# Minibinder variants against a glutathione-specific gamma-glutamylcyclotransferase

The target was a glutathione-specific gamma-glutamylcyclotransferase from Rhodobacterales.

Target sequence: MDTLWVFGYGSLIWDPGFAVSEQEIARLEGFHRSFCMWSIHHRGTQEDPGLVLALDAAETFCDGVAFRAAEPEAALEYLRERELVSSAYLEEWHDITLRDGRRVSAVCYVINRDHVQYCGDLTLERQAQVIASAVGGRGPNTEYLFNTAKHINDLGLPDADLDWLYDRVKALTGG

Starting binder: HVTRAELARKQRNLKAGQRAYKALIKDIKEAGLDKKGKYRKILDDFLVMMFVMAREIKRDKKELQ

Computed backbone of the complex, before any changes:
């Protein structure tokens, strides 16, 4: 393997965890970032689950960061270890468009719609209600939402659903 | 059609599973194995199983209301 591009839409953006030789803002067509995965350990429990982001198929696009791995085989092994512990994610290869105009094939970790943790049919209001109350091993689900929204906006990649959820959860939690 | 006795049994089984999970993760951590992918997957599968059980219990509670 001579070249590996990795598409980051969430935590990979601020913590890729592998050596990066190049990065660029990128667009992935046919997907959106969504709170469509139940969190049953880190941001919720098995009995009162929270929500975390996943990449879900949609008739739209997702703006994120493409990372070129300095060491492709080591990075891919690391990503498989990091992302595929759960069968809730699938490894897929998709063409993405970098902001500089290049089109590259990138590895993407997308939601498995057949997994019991998939919940792509929740309305934004239901998502907000879950996020407002759920707590897991890494803390409140609200912390996950607020930190993620801040990071995405700091990159200049606004996401209307994420911004709406931020405002709505702030309102539900007084603050 | 679920009965209250069946619901109570499921609740006891989830509680027992939660205790078993705690014991398992303690043993894995004490052995220094908690960072290895194989053991992380075993722990994840256990969490998913308990999630399925919790959803069944919630559904049964609604049926018996």

All structures and outcomes were computed rather than measured, with each effect judged from the predicted interface.

## 1. L14I+K36E

It seemed that L14I+K36E left predicted affinity far below that of the starting binder, which remained the working design. L14, on the binder's first helix, had rested against target E47, while binder K36 sat in a loop with no regular partner. The variant could not be placed reliably on the target, so its contacts offered no explanation.

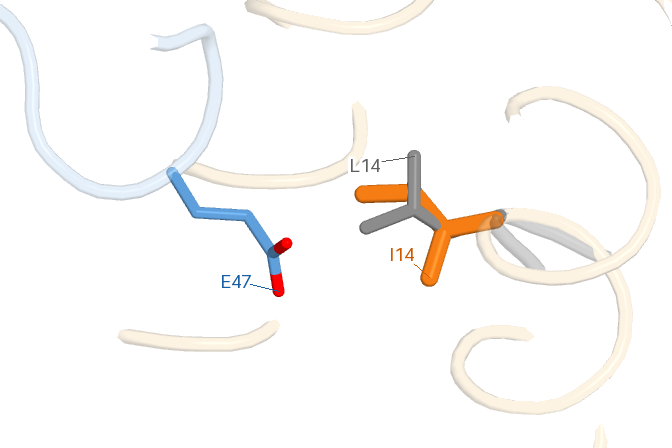
Binder edit L14I near target E47, overlaid on the earlier pose, with the old side chain gray, the new one orange and the target blue. The close-ups each come from a single predicted structure, whose polar contacts are dashed; the description keeps to bonds found in a majority of the models.

## 2. M50Y+F51P

Versus the working design, M50Y+F51P was predicted to be a much weaker binder. On the binder's second helix, M50 had leaned on target Q46, and F51 had nestled among target W38, I40, Q46, P49, V116 and Q117. No convincing binding mode emerged. Proline would remove the aromatic ring and probably distort the helix, although the tyrosine may also have contributed.

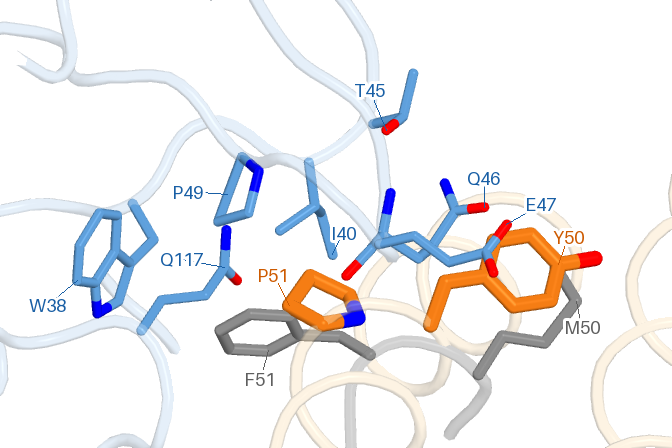
Binder edits M50Y+F51P, overlaid on the earlier pose, near target W38, I40, Q46 and P49.

## 3. K36N+F51Y

With K36N+F51Y, the target was expected to be held far more weakly, and the binder's placement became uncertain. Binder K36 had made no lasting contact, so suspicion fell on position 51. Tyrosine adds only a hydroxyl, but the pocket around target W38, I40 and P49 may have lacked the room or a hydrogen-bond partner for it.

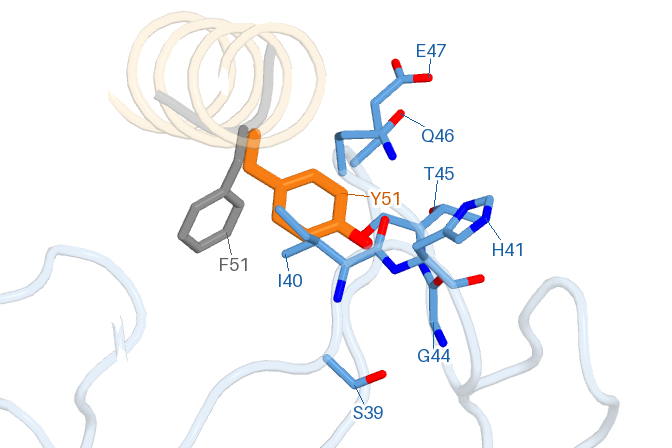
Binder edit F51Y, overlaid on the earlier pose, near target I40, H41 and Q46.

## 4. Q18M+F51Y

Q18M+F51Y appeared to lower computed affinity sharply, again without a dependable pose. Binder Q18, on the first helix, had hydrogen-bonded to target E47, a role methionine cannot fill. Two poor variants now shared F51Y, which strengthened the case against the hydroxyl, though neither tested it alone.

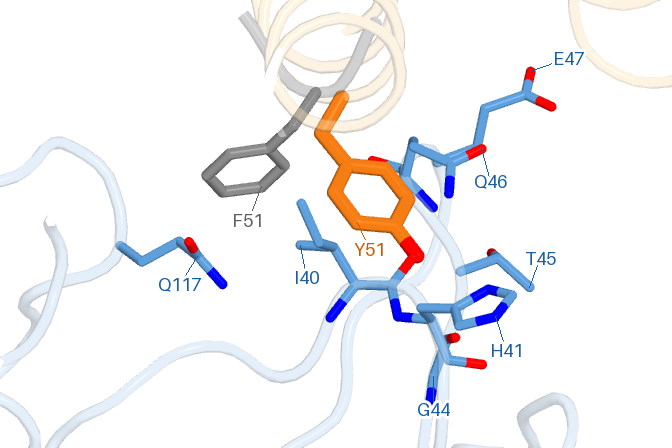
Binder edit F51Y, overlaid on the earlier pose, near target I40, Q46 and Q117.

## 5. I25E+M50L

Compared with the working design, I25E+M50L was predicted to be the stronger binder. Binder L50 lay against target Q46 as methionine had, and E25 on the first helix brushed target H41, where isoleucine had made no consistent contact. Binder Q18 gained a hydrogen bond to target Q46, and binder A54 and R55 settled against target Q46 and V116 respectively, while binder R40 lost its salt bridge to target E81.

The less flexible leucine may have seated the helix better, but the two edits could not be separated. Both were carried forward into the working design.

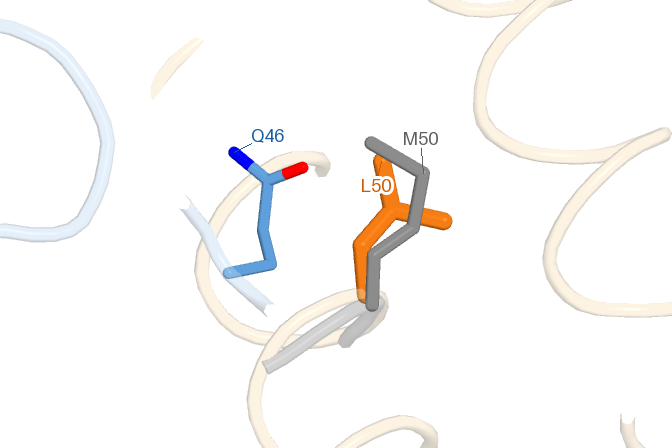
Binder edit M50L beside target Q46.

## 6. D44M+V52M

Had D44M+V52M been adopted, the modelled hold on the target would have been about equally tight. On the binder's second helix, M44 still touched target S86 and M52 still touched target V116. The longer side chains found no new partners, and the charge at binder position 44 looked dispensable.

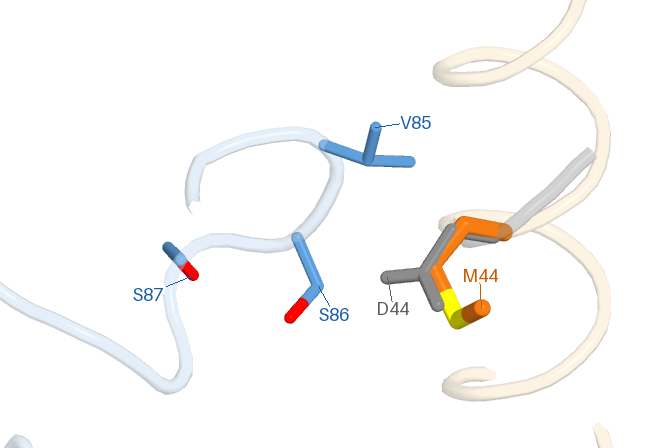
Binder edit D44M beside target V85, S86 and S87.

## 7. R40H+D44L

R40H+D44L seemed to leave predicted affinity about where it was, and the working design stood. On the second helix, binder H40 kept arginine's contact with target V85 but lost its hydrogen bond to the backbone of target E81. Binder L44 reached target V85 in addition to S86. Either the loss and gain cancelled, or neither mattered much.

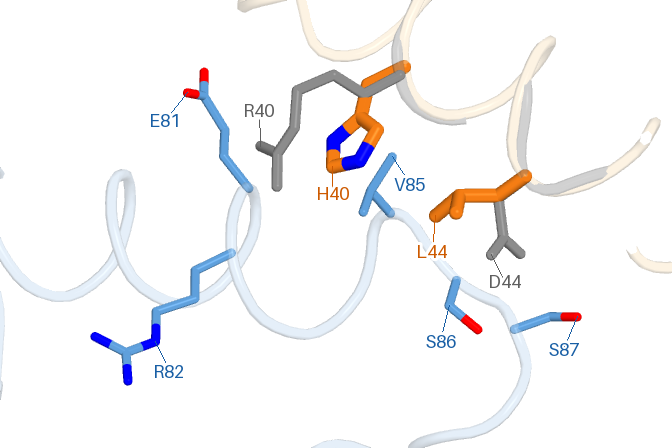
Binder edits R40H+D44L near target E81, V85 and S86.

## 8. E25N+L47Y

Against the working design, E25N+L47Y was modelled as the weaker binder. Binder L47, on the second helix, had rested on target I40 and H41. Tyrosine kept both, reached target Q46 and added hydrogen bonds along that loop, while binder K58 gained a salt bridge to target D48.

However, binder position 25 lost its faint touch on target H41, and binder R55 no longer lay against target V116. The richer contacts did not explain the decline, though the new polar bonds may not have repaid the cost of shedding water.

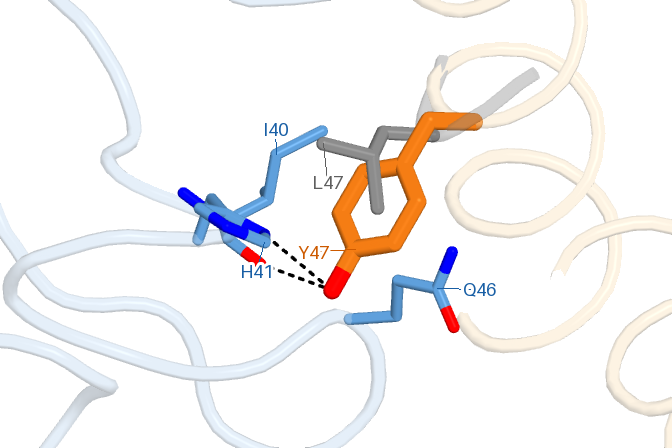
Binder edit L47Y beside target I40, H41 and Q46.

## 9. A54Y+R55V

With A54Y+R55V in the second helix, the target was predicted to be held more weakly. Binder Y54 met target Q46 and E47, as alanine had, but V55 only grazed target V116 and lost arginine's hydrogen bond to its backbone. Binder L14, R40 and D44 also lost interactions with target E47, E81 and S86 respectively. Such scattered losses suggested that the whole binder had shifted.

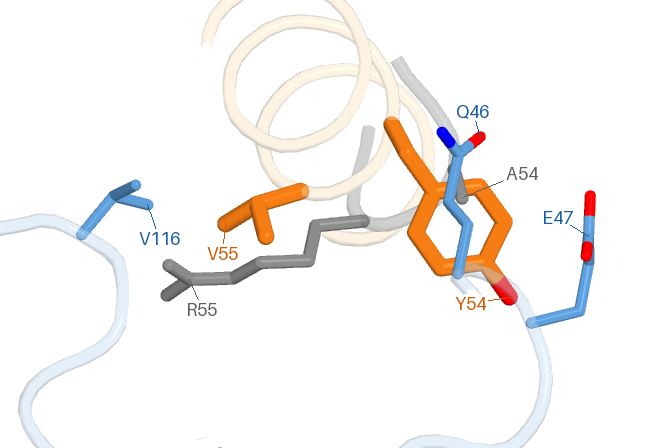
Binder edits A54Y+R55V near target Q46, E47 and V116.

## 10. Q18R+D44Y

It appeared that Q18R+D44Y left computed affinity far lower. Binder R18 traded glutamine's hydrogen bonds with target Q46 and E47 for packing and a salt bridge with E47. Binder Y44 stayed on target S86 and added a hydrogen bond to target Q117. Target Q46 gained contact with binder L47 but lost binder A54. That rearrangement may have hurt, but the contacts did not account for so large a fall.

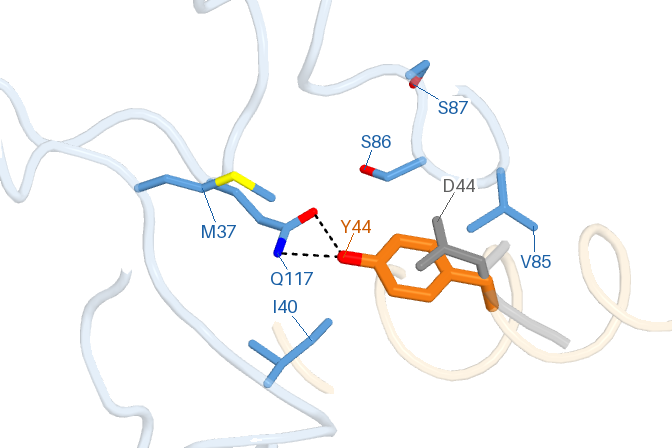
Binder edit D44Y near target V85, S86 and Q117.

## 11. L47Y+L50K

Relative to the working design, L47Y+L50K was predicted to bind far more weakly. The binder's leucines had covered target I40, H41 and Q46, and without them no trustworthy pose was found. L47Y had already appeared in a weaker variant, and lysine plausibly compounded the problem by putting a charge where a nonpolar side chain had fitted.

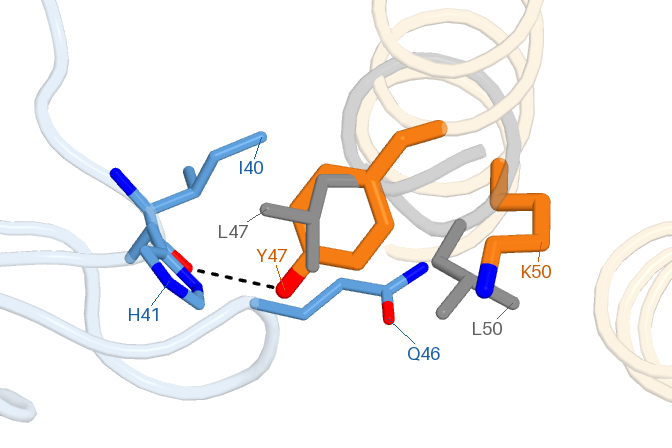
Binder edits L47Y+L50K near target I40, H41 and Q46.

## 12. D44Q+L50N

Adopting D44Q+L50N would have loosened the predicted hold on the target. Binder Q44 and N50 retained the contacts with target S86 and Q46 respectively. Binder Y21 picked up target H41, while binder A54 parted from target Q46. Since position 44 had tolerated other replacements, the likelier cause was asparagine, which is more polar than leucine and a poorer helix former.

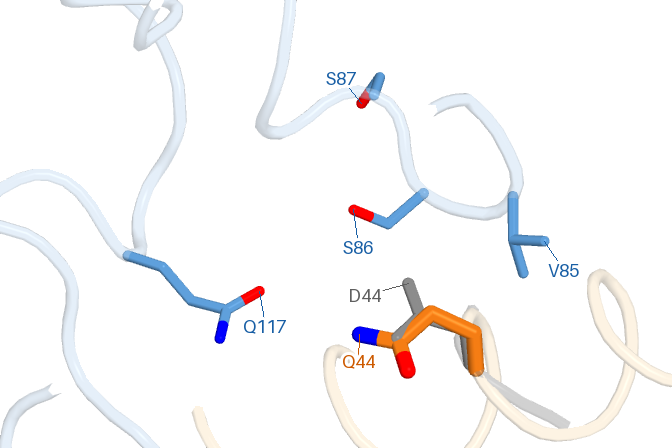
Binder edit D44Q near target V85, S86, S87 and Q117.

## 13. K15R+R40Q

K15R+R40Q apparently left modelled affinity about unchanged, and neither edit was kept. On the first helix, binder R15 preserved lysine's salt bridge to target E47, as suited a swap between positive residues. Binder Q40 stayed against target V85 but gave up the hydrogen bond to the backbone of target E81, which again looked expendable.

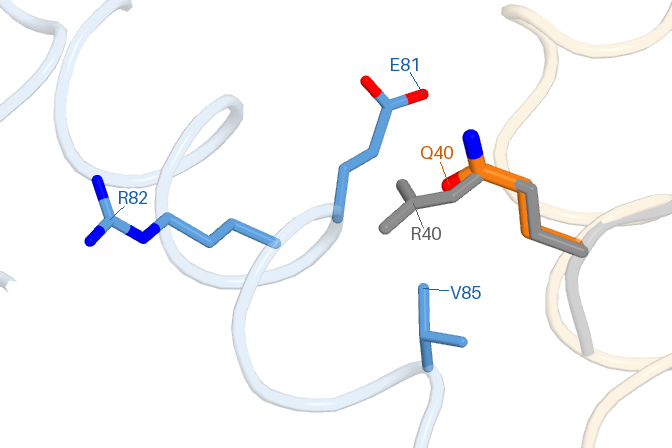
Binder edit R40Q near target E81, R82 and V85.

## 14. L50T+K58Y

Set beside the working design, L50T+K58Y was computed to be much the weaker binder, with no well-defined position on the target. Binder L50 had lain against target Q46, and K58, late in the second helix, had hydrogen-bonded to the backbone of target E47. Threonine is short and sits less comfortably in helices, while tyrosine lacks lysine's charge and flexibility. Either could have been responsible.

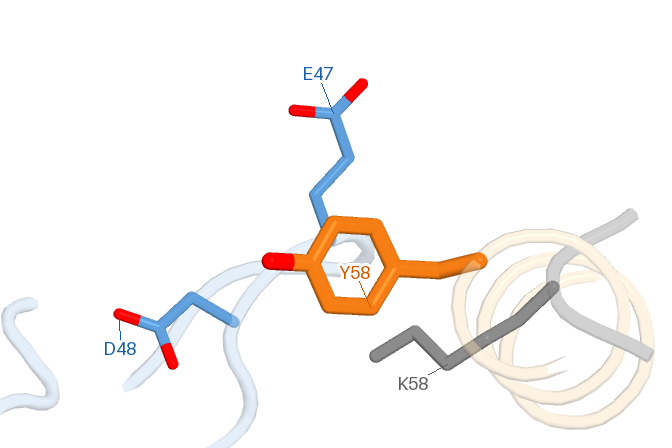
Binder edit K58Y near target E47 and D48.

## 15. L14F+D44E

With L14F+D44E, the target was expected to be held about as tightly, so the working design was retained. Binder F14 took over leucine's contact with target E47, and binder E44 touched target V85 as well as S86. Target Q46 lost its hydrogen bond with binder Q18 and its contact with binder A54, suggesting that neither interaction was essential.

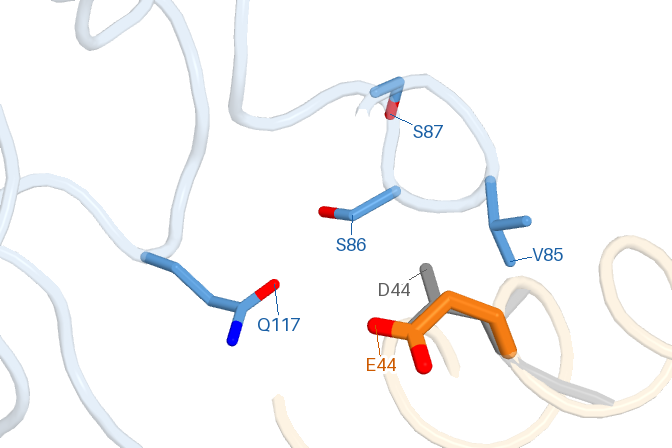
Binder edit D44E near target V85, S86, S87 and Q117.

## 16. F51L+R55Q

It seemed that F51L+R55Q left predicted affinity greatly reduced, and the binder could not be positioned with any certainty. Leucine is hydrophobic, but probably too small to replace binder F51 in the pocket between target W38, P49 and V116. Glutamine may also have fallen short of the target V116 backbone that binder R55 had reached.

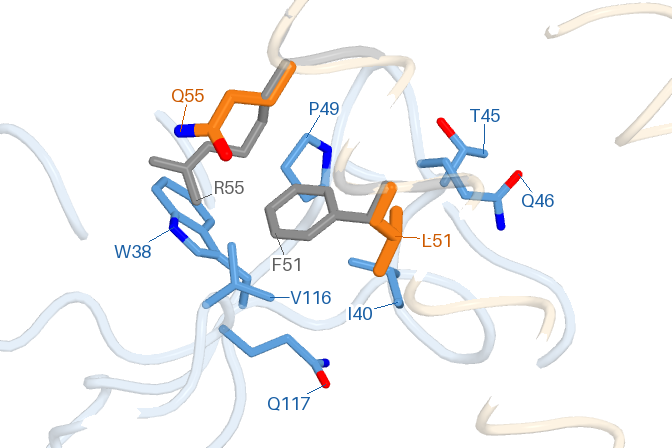
Binder edits F51L+R55Q, overlaid on the earlier pose, near target W38, I40, P49 and V116.

## 17. Q18H+R55Y

Versus the working design, Q18H+R55Y was predicted to be a far poorer binder, and no reliable complex resulted. Binder Q18 had hydrogen-bonded to target Q46 and E47, and binder R55 to the backbone of target V116. Stiff rings may have been unable to reproduce the geometry of those flexible donors, though the blame could not be divided.

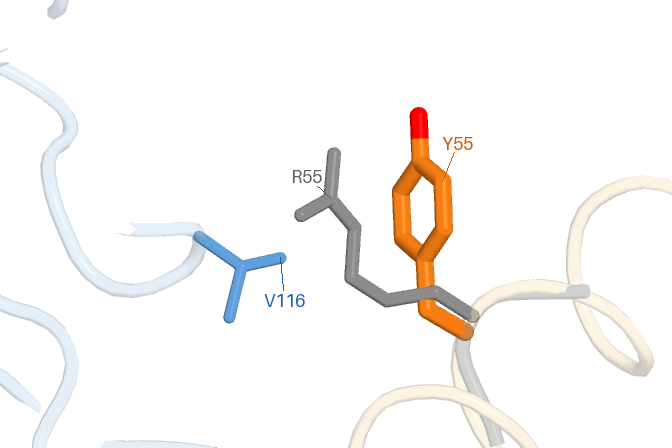
Binder edit R55Y, overlaid on the earlier pose, near target V116.

## 18. G37F+V52I

With G37F+V52I in place, the target was predicted to be held more tightly. Binder G37, at the start of the second helix, had had no regular partner, whereas phenylalanine spread across target E81, L84 and V85. Binder I52 kept valine's contact with target V116. Binder K41 also settled against target V85, regaining the starting design's hydrogen bond to that backbone and adding one to target S87.

Covering the nonpolar target L84 and V85 was the more obvious explanation, but isoleucine may have helped too. Both edits joined the working design.

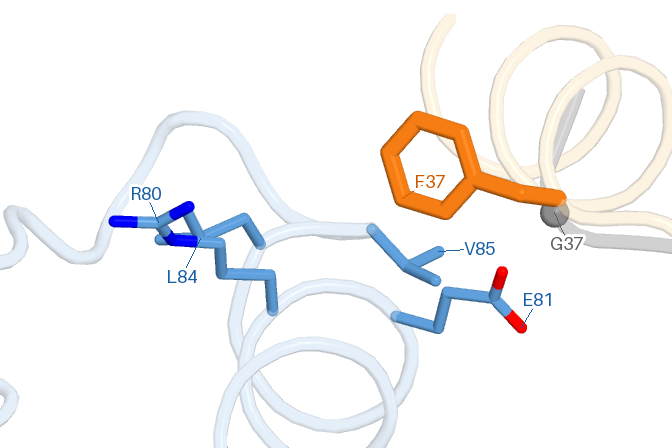
Binder edit G37F near target R80, E81, L84 and V85.

## 19. K29E+E30K

K29E+E30K appeared to leave computed affinity much where it was, and the pair was not kept. Neither position on the binder's first helix engaged the target consistently, before or after the charge swap. Binder K41 lost its hydrogen bond to target S87 at no evident cost.

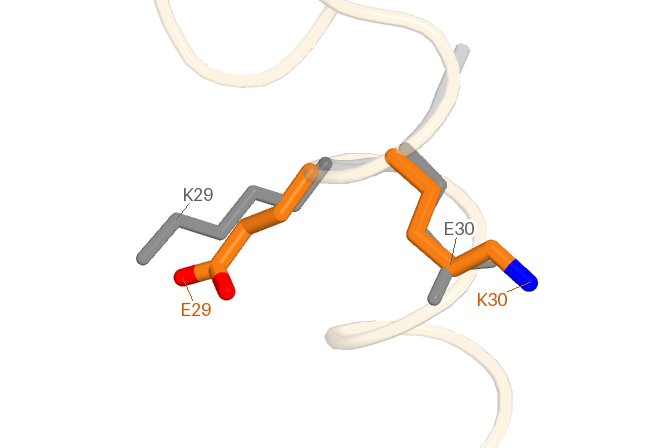
Binder edits K29E+E30K, with no target residue near enough to be drawn.

## The final design

The best design overall was variant 18, which carried I25E+G37F+M50L+V52I. It had a confidently modelled interface and was predicted to bind far better than the start.

Final sequence: HVTRAELARKQRNLKAGQRAYKALEKDIKEAGLDKKFKYRKILDDFLVMLFIMAREIKRDKKELQ

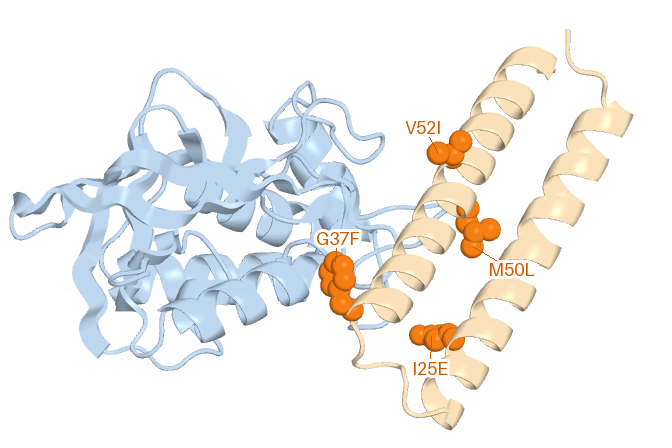
The whole final complex, with the target pale blue, the binder pale orange and the side chains that differ from the start as orange spheres.

## What this target wants from a binder

The predictions favored a helix presenting nonpolar side chains to a site made mostly of loops. At its center, binder F51 sat among target W38, I40, Q46, P49, V116 and Q117, and every variant that replaced it fared far worse. Around it, the preferred binder residues were aliphatic: L47 on target I40 and H41, V48 on target H115, L50 on target Q46, I52 on target V116, and the small A54 on target Q46 and E47. Binder F37 extended this surface to target L84 and V85.

At the rim, the predictions favored flexible hydrogen-bond donors. Binder Q18 engaged target Q46 and E47, and either lysine or arginine at binder position 15 paired with target E47. Binder K41, R55 and K58 reached the target backbone at V85, V116 and E47 respectively. Binder positions 14, 40 and 44 accepted some substitutions without gain, as did the noncontacting 29 and 30.

Because edits always came in pairs, each individual preference remained an inference. Within that limit, the predictions argued against tyrosine, leucine or proline at binder position 51, polar or charged residues at 50, tyrosine at 47, and replacing Q18 or R55. They favored preserving the fit around binder F51 and widening the nonpolar contact over adding hydrogen bonds through bulkier side chains.